Designing a minibinder against a DUF551 domain-containing protein

The target was a DUF551 domain-containing protein from Morganellaceae.

Target sequence: MKGLNFKNQTDRGEHLMQGTNWVKCSDQYPDNCEFILFCAGGKTRAGWMLTLGGEFYDIKSGKWFDETEVSHWCDLPLPPMPEGE

Starting binder sequence: QRERKRRLIERLLRRAIEQFRERFPEFDPELRELALRGIENFARRMARLMGGVDPEEIVEFVREEFRKML

This is the structural model for those sequences.
């Protein structure tokens, strides 16, 4: 019965955690050469999957992660379009 | 066929560069350097795995395309 009044805080927190639609790699891998976020080594990383080799590349560290080391990924949205241009 | 593979690789890499540019403005020199180095390493690995295409030639393609799109 309690906790029903966390609307704005829950929306913000849920938006941050749920606004990135994490996909389990066990369900689906990203497309080849698509720039994405992925989870490996306890970190959120950014880069690409090379689907032919079953590996993800982290652009910041320059490291390759085998697909078994990556739990989740998600697409990056385009920037919002400015209104009233 | 080598030419077909090469064209496929080039198309994929061009899309990857475009996607990156759309999401990250080119105003940060450090991000630009990381992106260029990253797409070169990615392209080299892809060329080696696919075989029948020269990784060095693919890396040169990436460098040229990245320069054009920035």

All structures were computer models, and every effect on binding was predicted from them rather than measured.

The first variant made four replacements in the binder: Leu12Arg, Gln19Val, Phe20Met and Arg37Leu. Gln19 had rested on target Glu34 and hydrogen-bonded to the backbone of target Phe35, a residue that Phe20 also contacted. Leu12 and Arg37 had only grazed the target. The predicted effect was strongly negative, and the starting design remained the running best. The variant could not be placed reliably on the target, and no single replacement could be blamed.

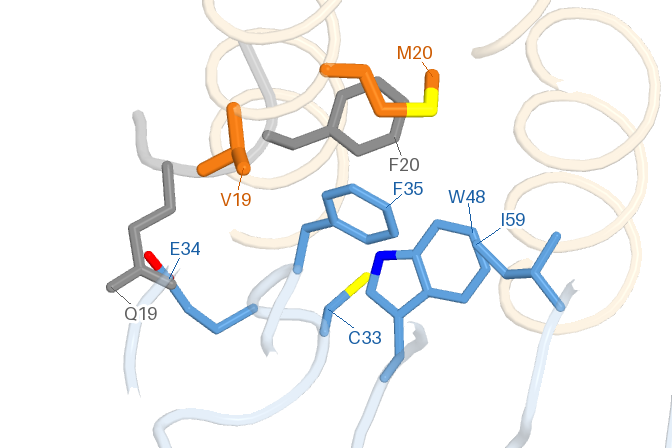
Binder Gln19Val and Phe20Met near target Glu34 and Phe35, with old side chains in gray, new ones in orange and target residues in blue. Each close-up shows one of several predicted models, with close polar atoms joined by dashes; only those that persist from model to model count as bonds in the text.

Glu26Arg was paired with Phe42Ser. Glu26, on the binder's first helix, had no consistent partner, whereas Phe42, on the second, lay against target Cys33, Trp48, Met49, Leu50 and Trp64. The pair was predicted to stabilize the complex and became the running best. Arg26 met target Pro79 and hydrogen-bonded to its backbone, while Ser42 kept the contact with target Leu50 and hydrogen-bonded to Trp48. Binder Gln19 also gained a bond to the backbone of target Cys33. These polar contacts may have outweighed the loss of the aromatic ring, though neither replacement was tested alone.

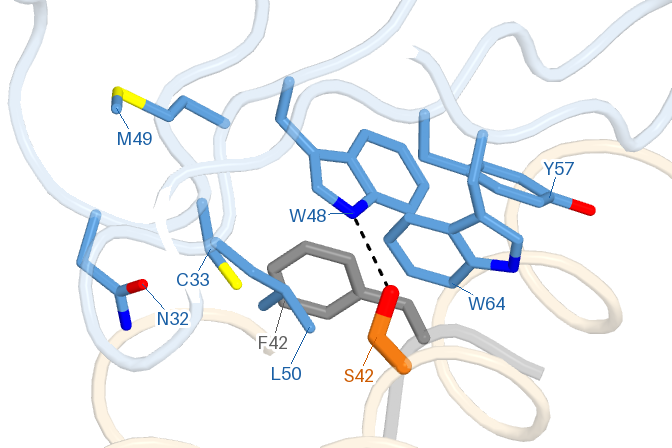
Binder Phe42Ser among target Cys33, Trp48, Leu50 and Trp64.

Arg45Asn and Met50Leu changed the second helix. Binder Arg45 had lain against target Leu50 and Trp64 and formed a salt bridge with Glu55, while binder Met50 touched target Leu52. The variant was predicted to destabilize the complex greatly and was dropped. No dependable binding arrangement emerged, plausibly because short, neutral asparagine cannot form the salt bridge, although Met50Leu may have contributed.

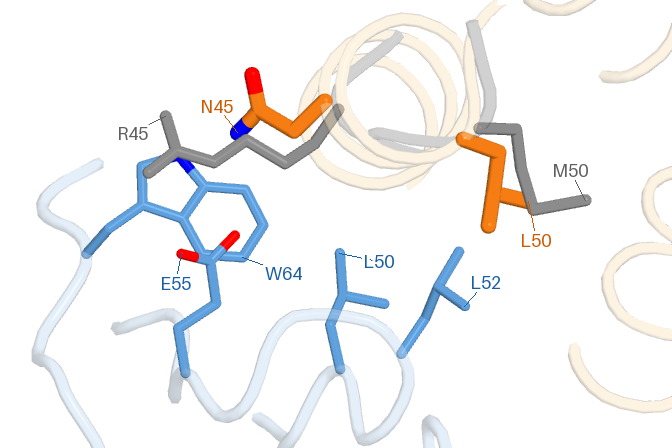
Binder Arg45Asn and Met50Leu, overlaid on the earlier pose, near target Leu50, Leu52, Glu55 and Trp64.

Arg45Glu, on its own, altered the same partner of target Leu50, Glu55 and Trp64. Its predicted effect was strongly negative, and it was not kept. The binder's position became uncertain. A likely reason was that reversing the charge turned attraction to target Glu55 into repulsion.

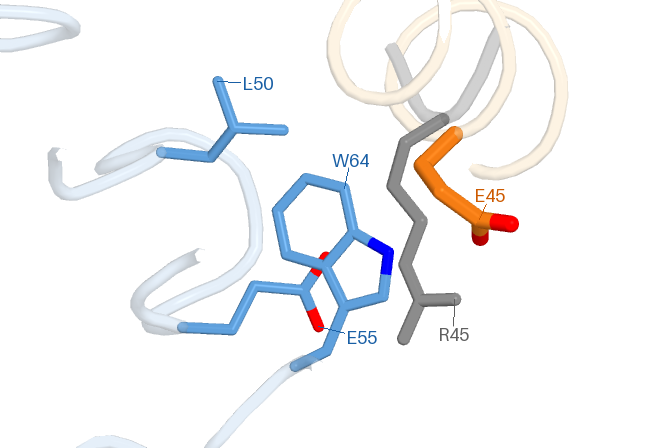
Binder Arg45Glu, overlaid on the earlier pose, beside target Leu50, Glu55 and Trp64.

The next variant combined Gln19Val, Glu22Phe, Arg23Leu and Arg26Gly on the first helix. Three of the old residues had hydrogen-bonded to the target's backbone: Gln19 at Cys33 and Phe35, Arg23 at Leu76 and Pro77, and Arg26 at Pro79. Glu22 had just brushed target Leu78. A large destabilization was predicted, so the running best stood. Of the new residues only Leu23 held a contact, with target Phe35. None of them has a side chain that can donate such hydrogen bonds, which probably loosened the helix from the target's loops.

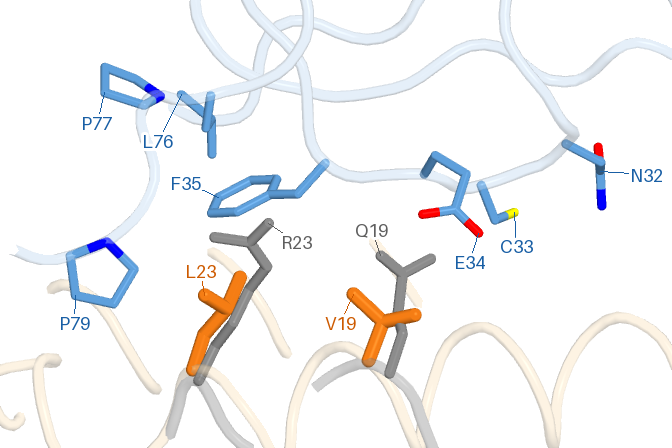
Binder Arg23Leu and Gln19Val with target Cys33, Phe35, Leu76 and Pro77.

Phe20Leu came with Arg45Lys. Binder Phe20 had been touching target Phe35 and Trp48, and Arg45 still met target Leu50, Glu55 and Trp64. The predicted effect was roughly neutral, and the pair was not adopted. Lys45 reproduced arginine's contacts, salt bridge included, suggesting that either long, positive side chain could serve. Leu20 found no lasting partner and binder Gln19 lost its backbone bonds, so the contacts did not explain why the variant held level.

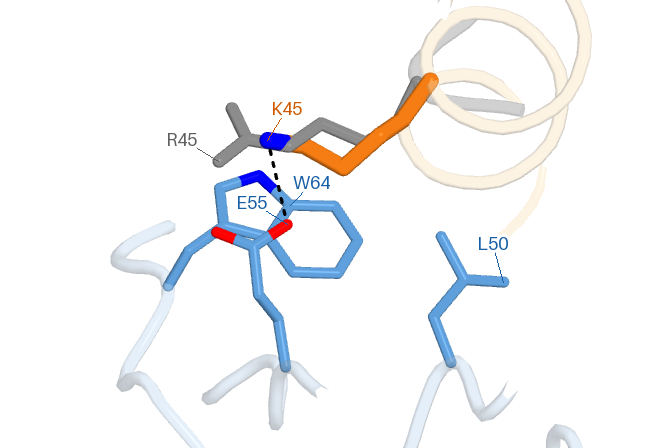
Binder Arg45Lys beside target Leu50, Glu55 and Trp64.

Arg45Met placed a long, uncharged side chain where arginine had met target Leu50, Glu55 and Trp64. It was predicted to destabilize the complex severely and was discarded. The model gave no trustworthy placement. Methionine can mimic the nonpolar stem of arginine or lysine, so the missing feature appeared to be the positive charge.

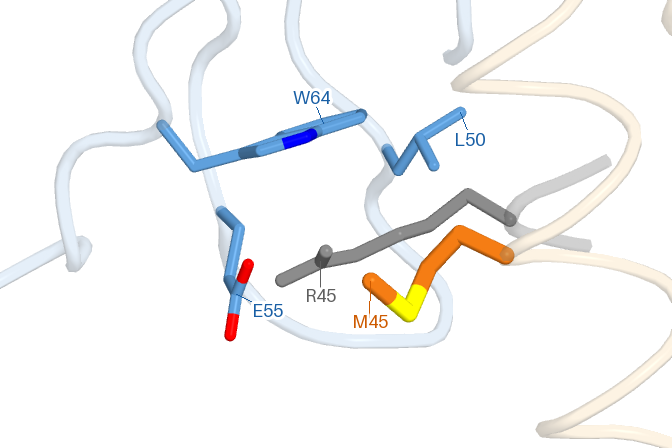
Binder Arg45Met with target Leu50, Glu55 and Trp64.

Ala35Lys and Leu49Tyr enlarged two residues on the second helix. Ala35 had skimmed target Trp48, and Leu49 had sat against target Leu52. The predicted effect was strongly negative, leaving the running best unchanged. With no reliable bound structure, the cause stayed open, though either larger side chain might have crowded a nonpolar part of the interface.

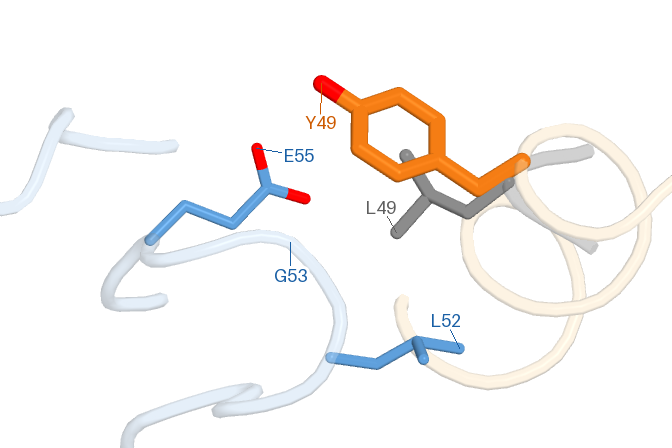
Binder Leu49Tyr, overlaid on the earlier pose, near target Leu52, Gly53 and Glu55.

Phe20Tyr and Leu34Val followed. Binder Phe20 had contacted target Phe35 and Trp48, and binder Leu34 had leaned on target Ile59 and Lys60. Together they were predicted to destabilize the complex greatly, and neither was kept. The binder had no well-defined position. Tyrosine's hydroxyl may have suited its nonpolar surroundings poorly, or valine, shorter and less favorable in helices, may have weakened the second helix's fit.

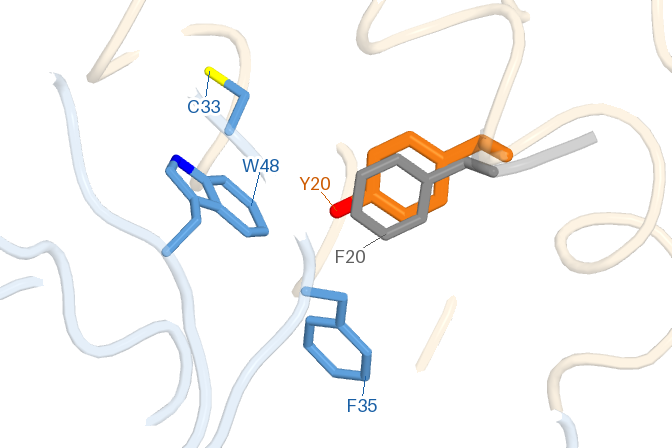
Binder Phe20Tyr, overlaid on the earlier pose, near target Cys33, Phe35 and Trp48.

Arg15Lys and Ala16Leu changed neighbors on the first helix. Arg15 had lacked a regular contact, and Ala16 had reached only target Cys33. The predicted effect was positive, and both entered the running best. Lys15 formed a salt bridge with target Glu34 and a hydrogen bond to the backbone of Asn32, while Leu16 spanned target Cys33, Phe35 and Trp48. Leucine probably filled nonpolar space beyond alanine's reach, but its contribution could not be separated from lysine's.

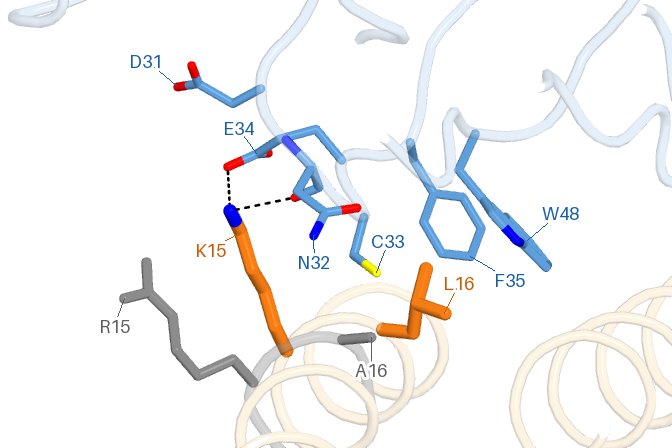
Binder Ala16Leu and Arg15Lys with target Asn32, Cys33, Glu34, Phe35 and Trp48.

Asn41Asp put a charge on a binder residue that had hydrogen-bonded to target Tyr57. Predicted stability hardly changed, and asparagine stayed. Asp41 touched and hydrogen-bonded to target Trp64 instead, apparently trading one bond for another of similar worth.

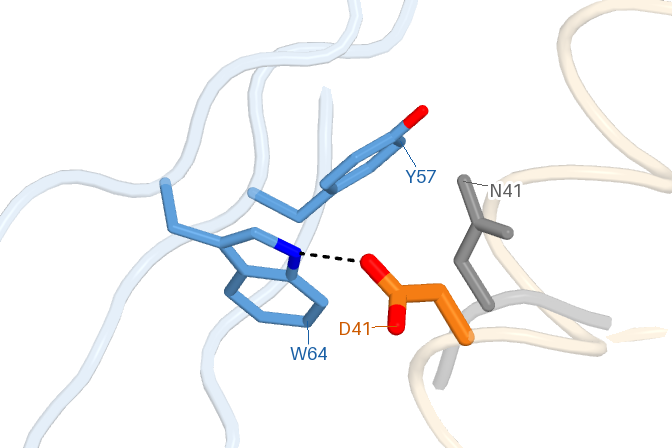
Binder Asn41Asp near target Tyr57 and Trp64.

Phe20Leu was then tried alone, in a running best where Phe20 only grazed target Phe35. It was predicted to stabilize the complex and was carried forward. Leu20 made the same marginal contact, while binder Arg26 gained one with target Pro80. The local contacts did not explain the gain, though a small adjustment of the helix was possible.

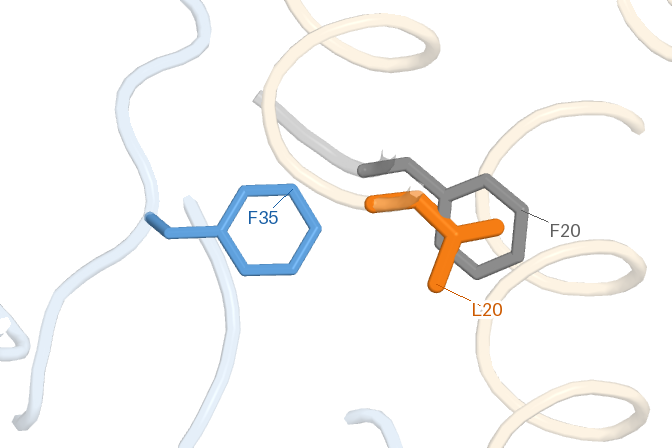
Binder Phe20Leu beside target Phe35.

Leu31Phe, Leu34Val, Gly38Leu and Ile39Gln all fell on the second helix. Leu31 had contacted target Lys60, and Ile39 target Trp48. Leu34 had lightly touched target Ile59 and Lys60, as Gly38 had target Trp48 and Tyr57. The predicted effect was strongly negative, and the set was dropped. No credible bound arrangement was found. Added bulk at binder position 38 or polarity at 39 could have disturbed the fit around target Trp48, but neither was isolated.

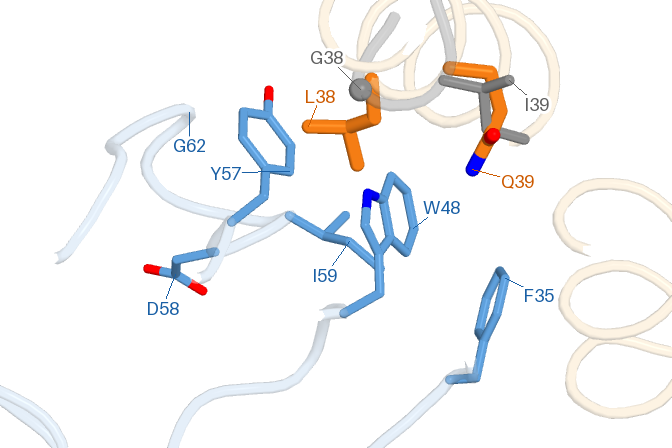
Binder Gly38Leu and Ile39Gln, overlaid on the earlier pose, near target Trp48, Tyr57 and Ile59.

Another variant combined Leu12Glu, Phe27Tyr, Arg45Lys and Met46Leu. Leu12 had touched target Asn32 and Cys33, and Phe27, in a binder loop, target Phe35. Arg45 had paired with target Glu55, and Met46 had rested on target Leu50. This combination was predicted to stabilize the complex and became the running best. Glu12 hydrogen-bonded to target Asn32, Tyr27 lay against target Pro79, and Lys45 and Leu46 preserved the earlier contacts. Binder Arg23 and Arg26 added contacts with target Pro77 and Leu78, respectively, so a closer fit to that proline-rich loop may have helped.

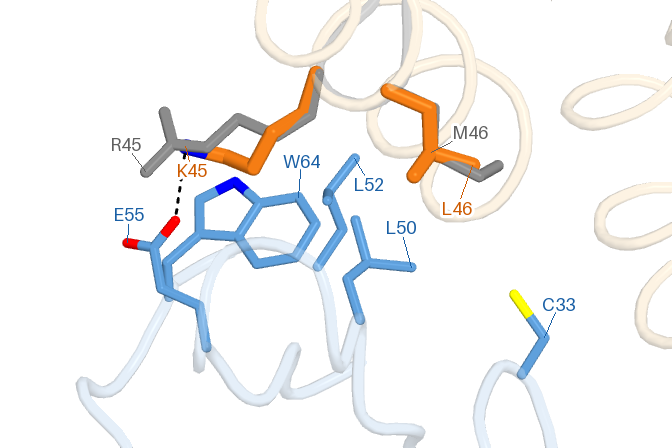
Binder Arg45Lys and Met46Leu with target Leu50, Glu55 and Trp64.

Glu12Val replaced the binder glutamate that hydrogen-bonded to target Asn32. The predicted effect was about neutral, and glutamate was retained. Val12 sat against target Cys33 instead, suggesting that a nonpolar contact could stand in for that bond.

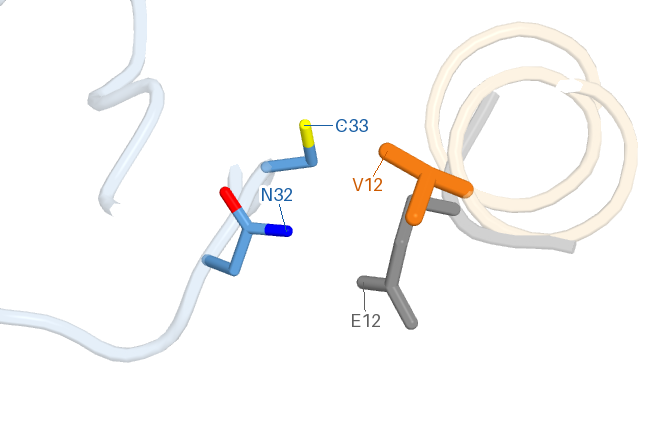
Binder Glu12Val near target Asn32 and Cys33.

Glu12Leu was combined with Gln19Tyr. Glu12 had bonded to target Asn32, and Gln19 to target Glu34 and the backbone of Cys33 and Phe35. The pair was predicted to destabilize the complex greatly and was rejected. Leu12 merely brushed target Leu52, Tyr19 touched target Glu34 without any of glutamine's hydrogen bonds, and binder Lys15, Leu16 and Arg23 also lost contacts. Since earlier running bests had carried Leu12, the bulky tyrosine was the likelier cause.

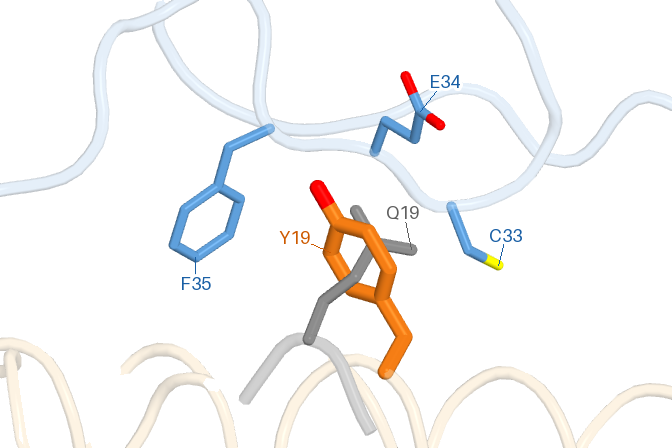
Binder Gln19Tyr beside target Cys33, Glu34 and Phe35.

Glu12Thr, Leu16Val, Gly38Ala and Asn41Glu involved both helices. Glu12 and Asn41 had hydrogen-bonded to target Asn32 and Tyr57, respectively. Leu16 had covered target Cys33, Phe35 and Trp48, while Gly38 scarcely met the target. The predicted effect was strongly negative, and the running best stood. Ala38 contacted target Trp48 and Tyr57, but Thr12 and Glu41 made no hydrogen bonds to the target, and Val16 reached only target Cys33. Binder Lys15 lost its salt bridge, and both it and Gln19 lost a backbone bond. Losses along the first helix probably outweighed the added packing on the second.

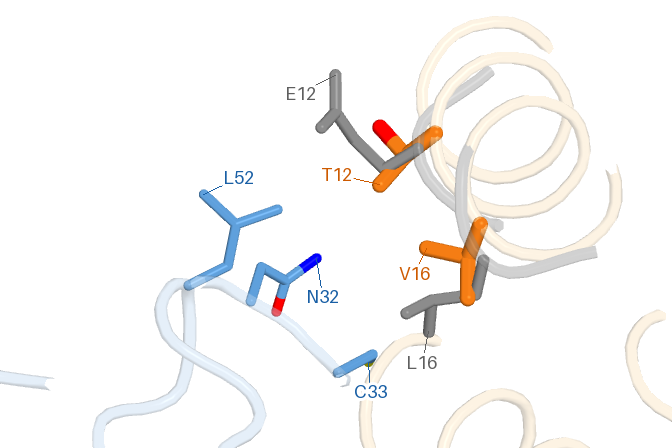
Binder Leu16Val and Glu12Thr near target Asn32, Cys33 and Leu52, with the old binder overlaid on the new pose.

The best design overall carried Leu12Glu, Arg15Lys, Ala16Leu, Phe20Leu, Glu26Arg, Phe27Tyr, Phe42Ser, Arg45Lys and Met46Leu. Its interface was modelled with confidence, and its complex was predicted to be far more stable than the starting one.

Final binder sequence: QRERKRRLIERELRKLIEQLRERFPRYDPELRELALRGIENSARKLARLMGGVDPEEIVEFVREEFRKML

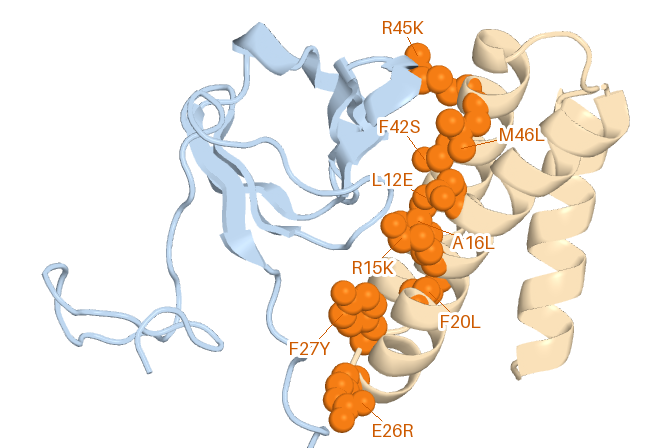
The whole final complex, with the target in pale blue, the binder in pale orange and side chains that differ from the start as orange spheres.

The predictions favored a first helix that hydrogen-bonded to the backbone of the target's loops. Binder Lys15 and Gln19 did this along target Asn32 to Phe35, and binder Arg23 and Arg26 along target Leu76 to Pro79. Among these polar groups, binder Leu16 supplied a nonpolar side chain long enough to reach target Phe35 and Trp48. Leucine was preferred to phenylalanine at binder position 20 in that setting, while positions 12 and 41 tolerated some change.

On the second helix, the clearest predicted preference was for lysine or arginine at position 45, opposite target Glu55. The favored design also had serine at 42 bonding to target Trp48, and nonpolar side chains at 39, 46, 49 and 50 over target Trp48, Leu50 and Leu52. The predictions argued against a neutral or acidic residue at binder position 45. Less certainly, because those replacements came in groups, they also disfavored giving up the hydrogen bonds at 19, 23 and 26, shortening Leu16, placing tyrosine at 20, making 39 polar, or adding large side chains at 35, 38 and 49.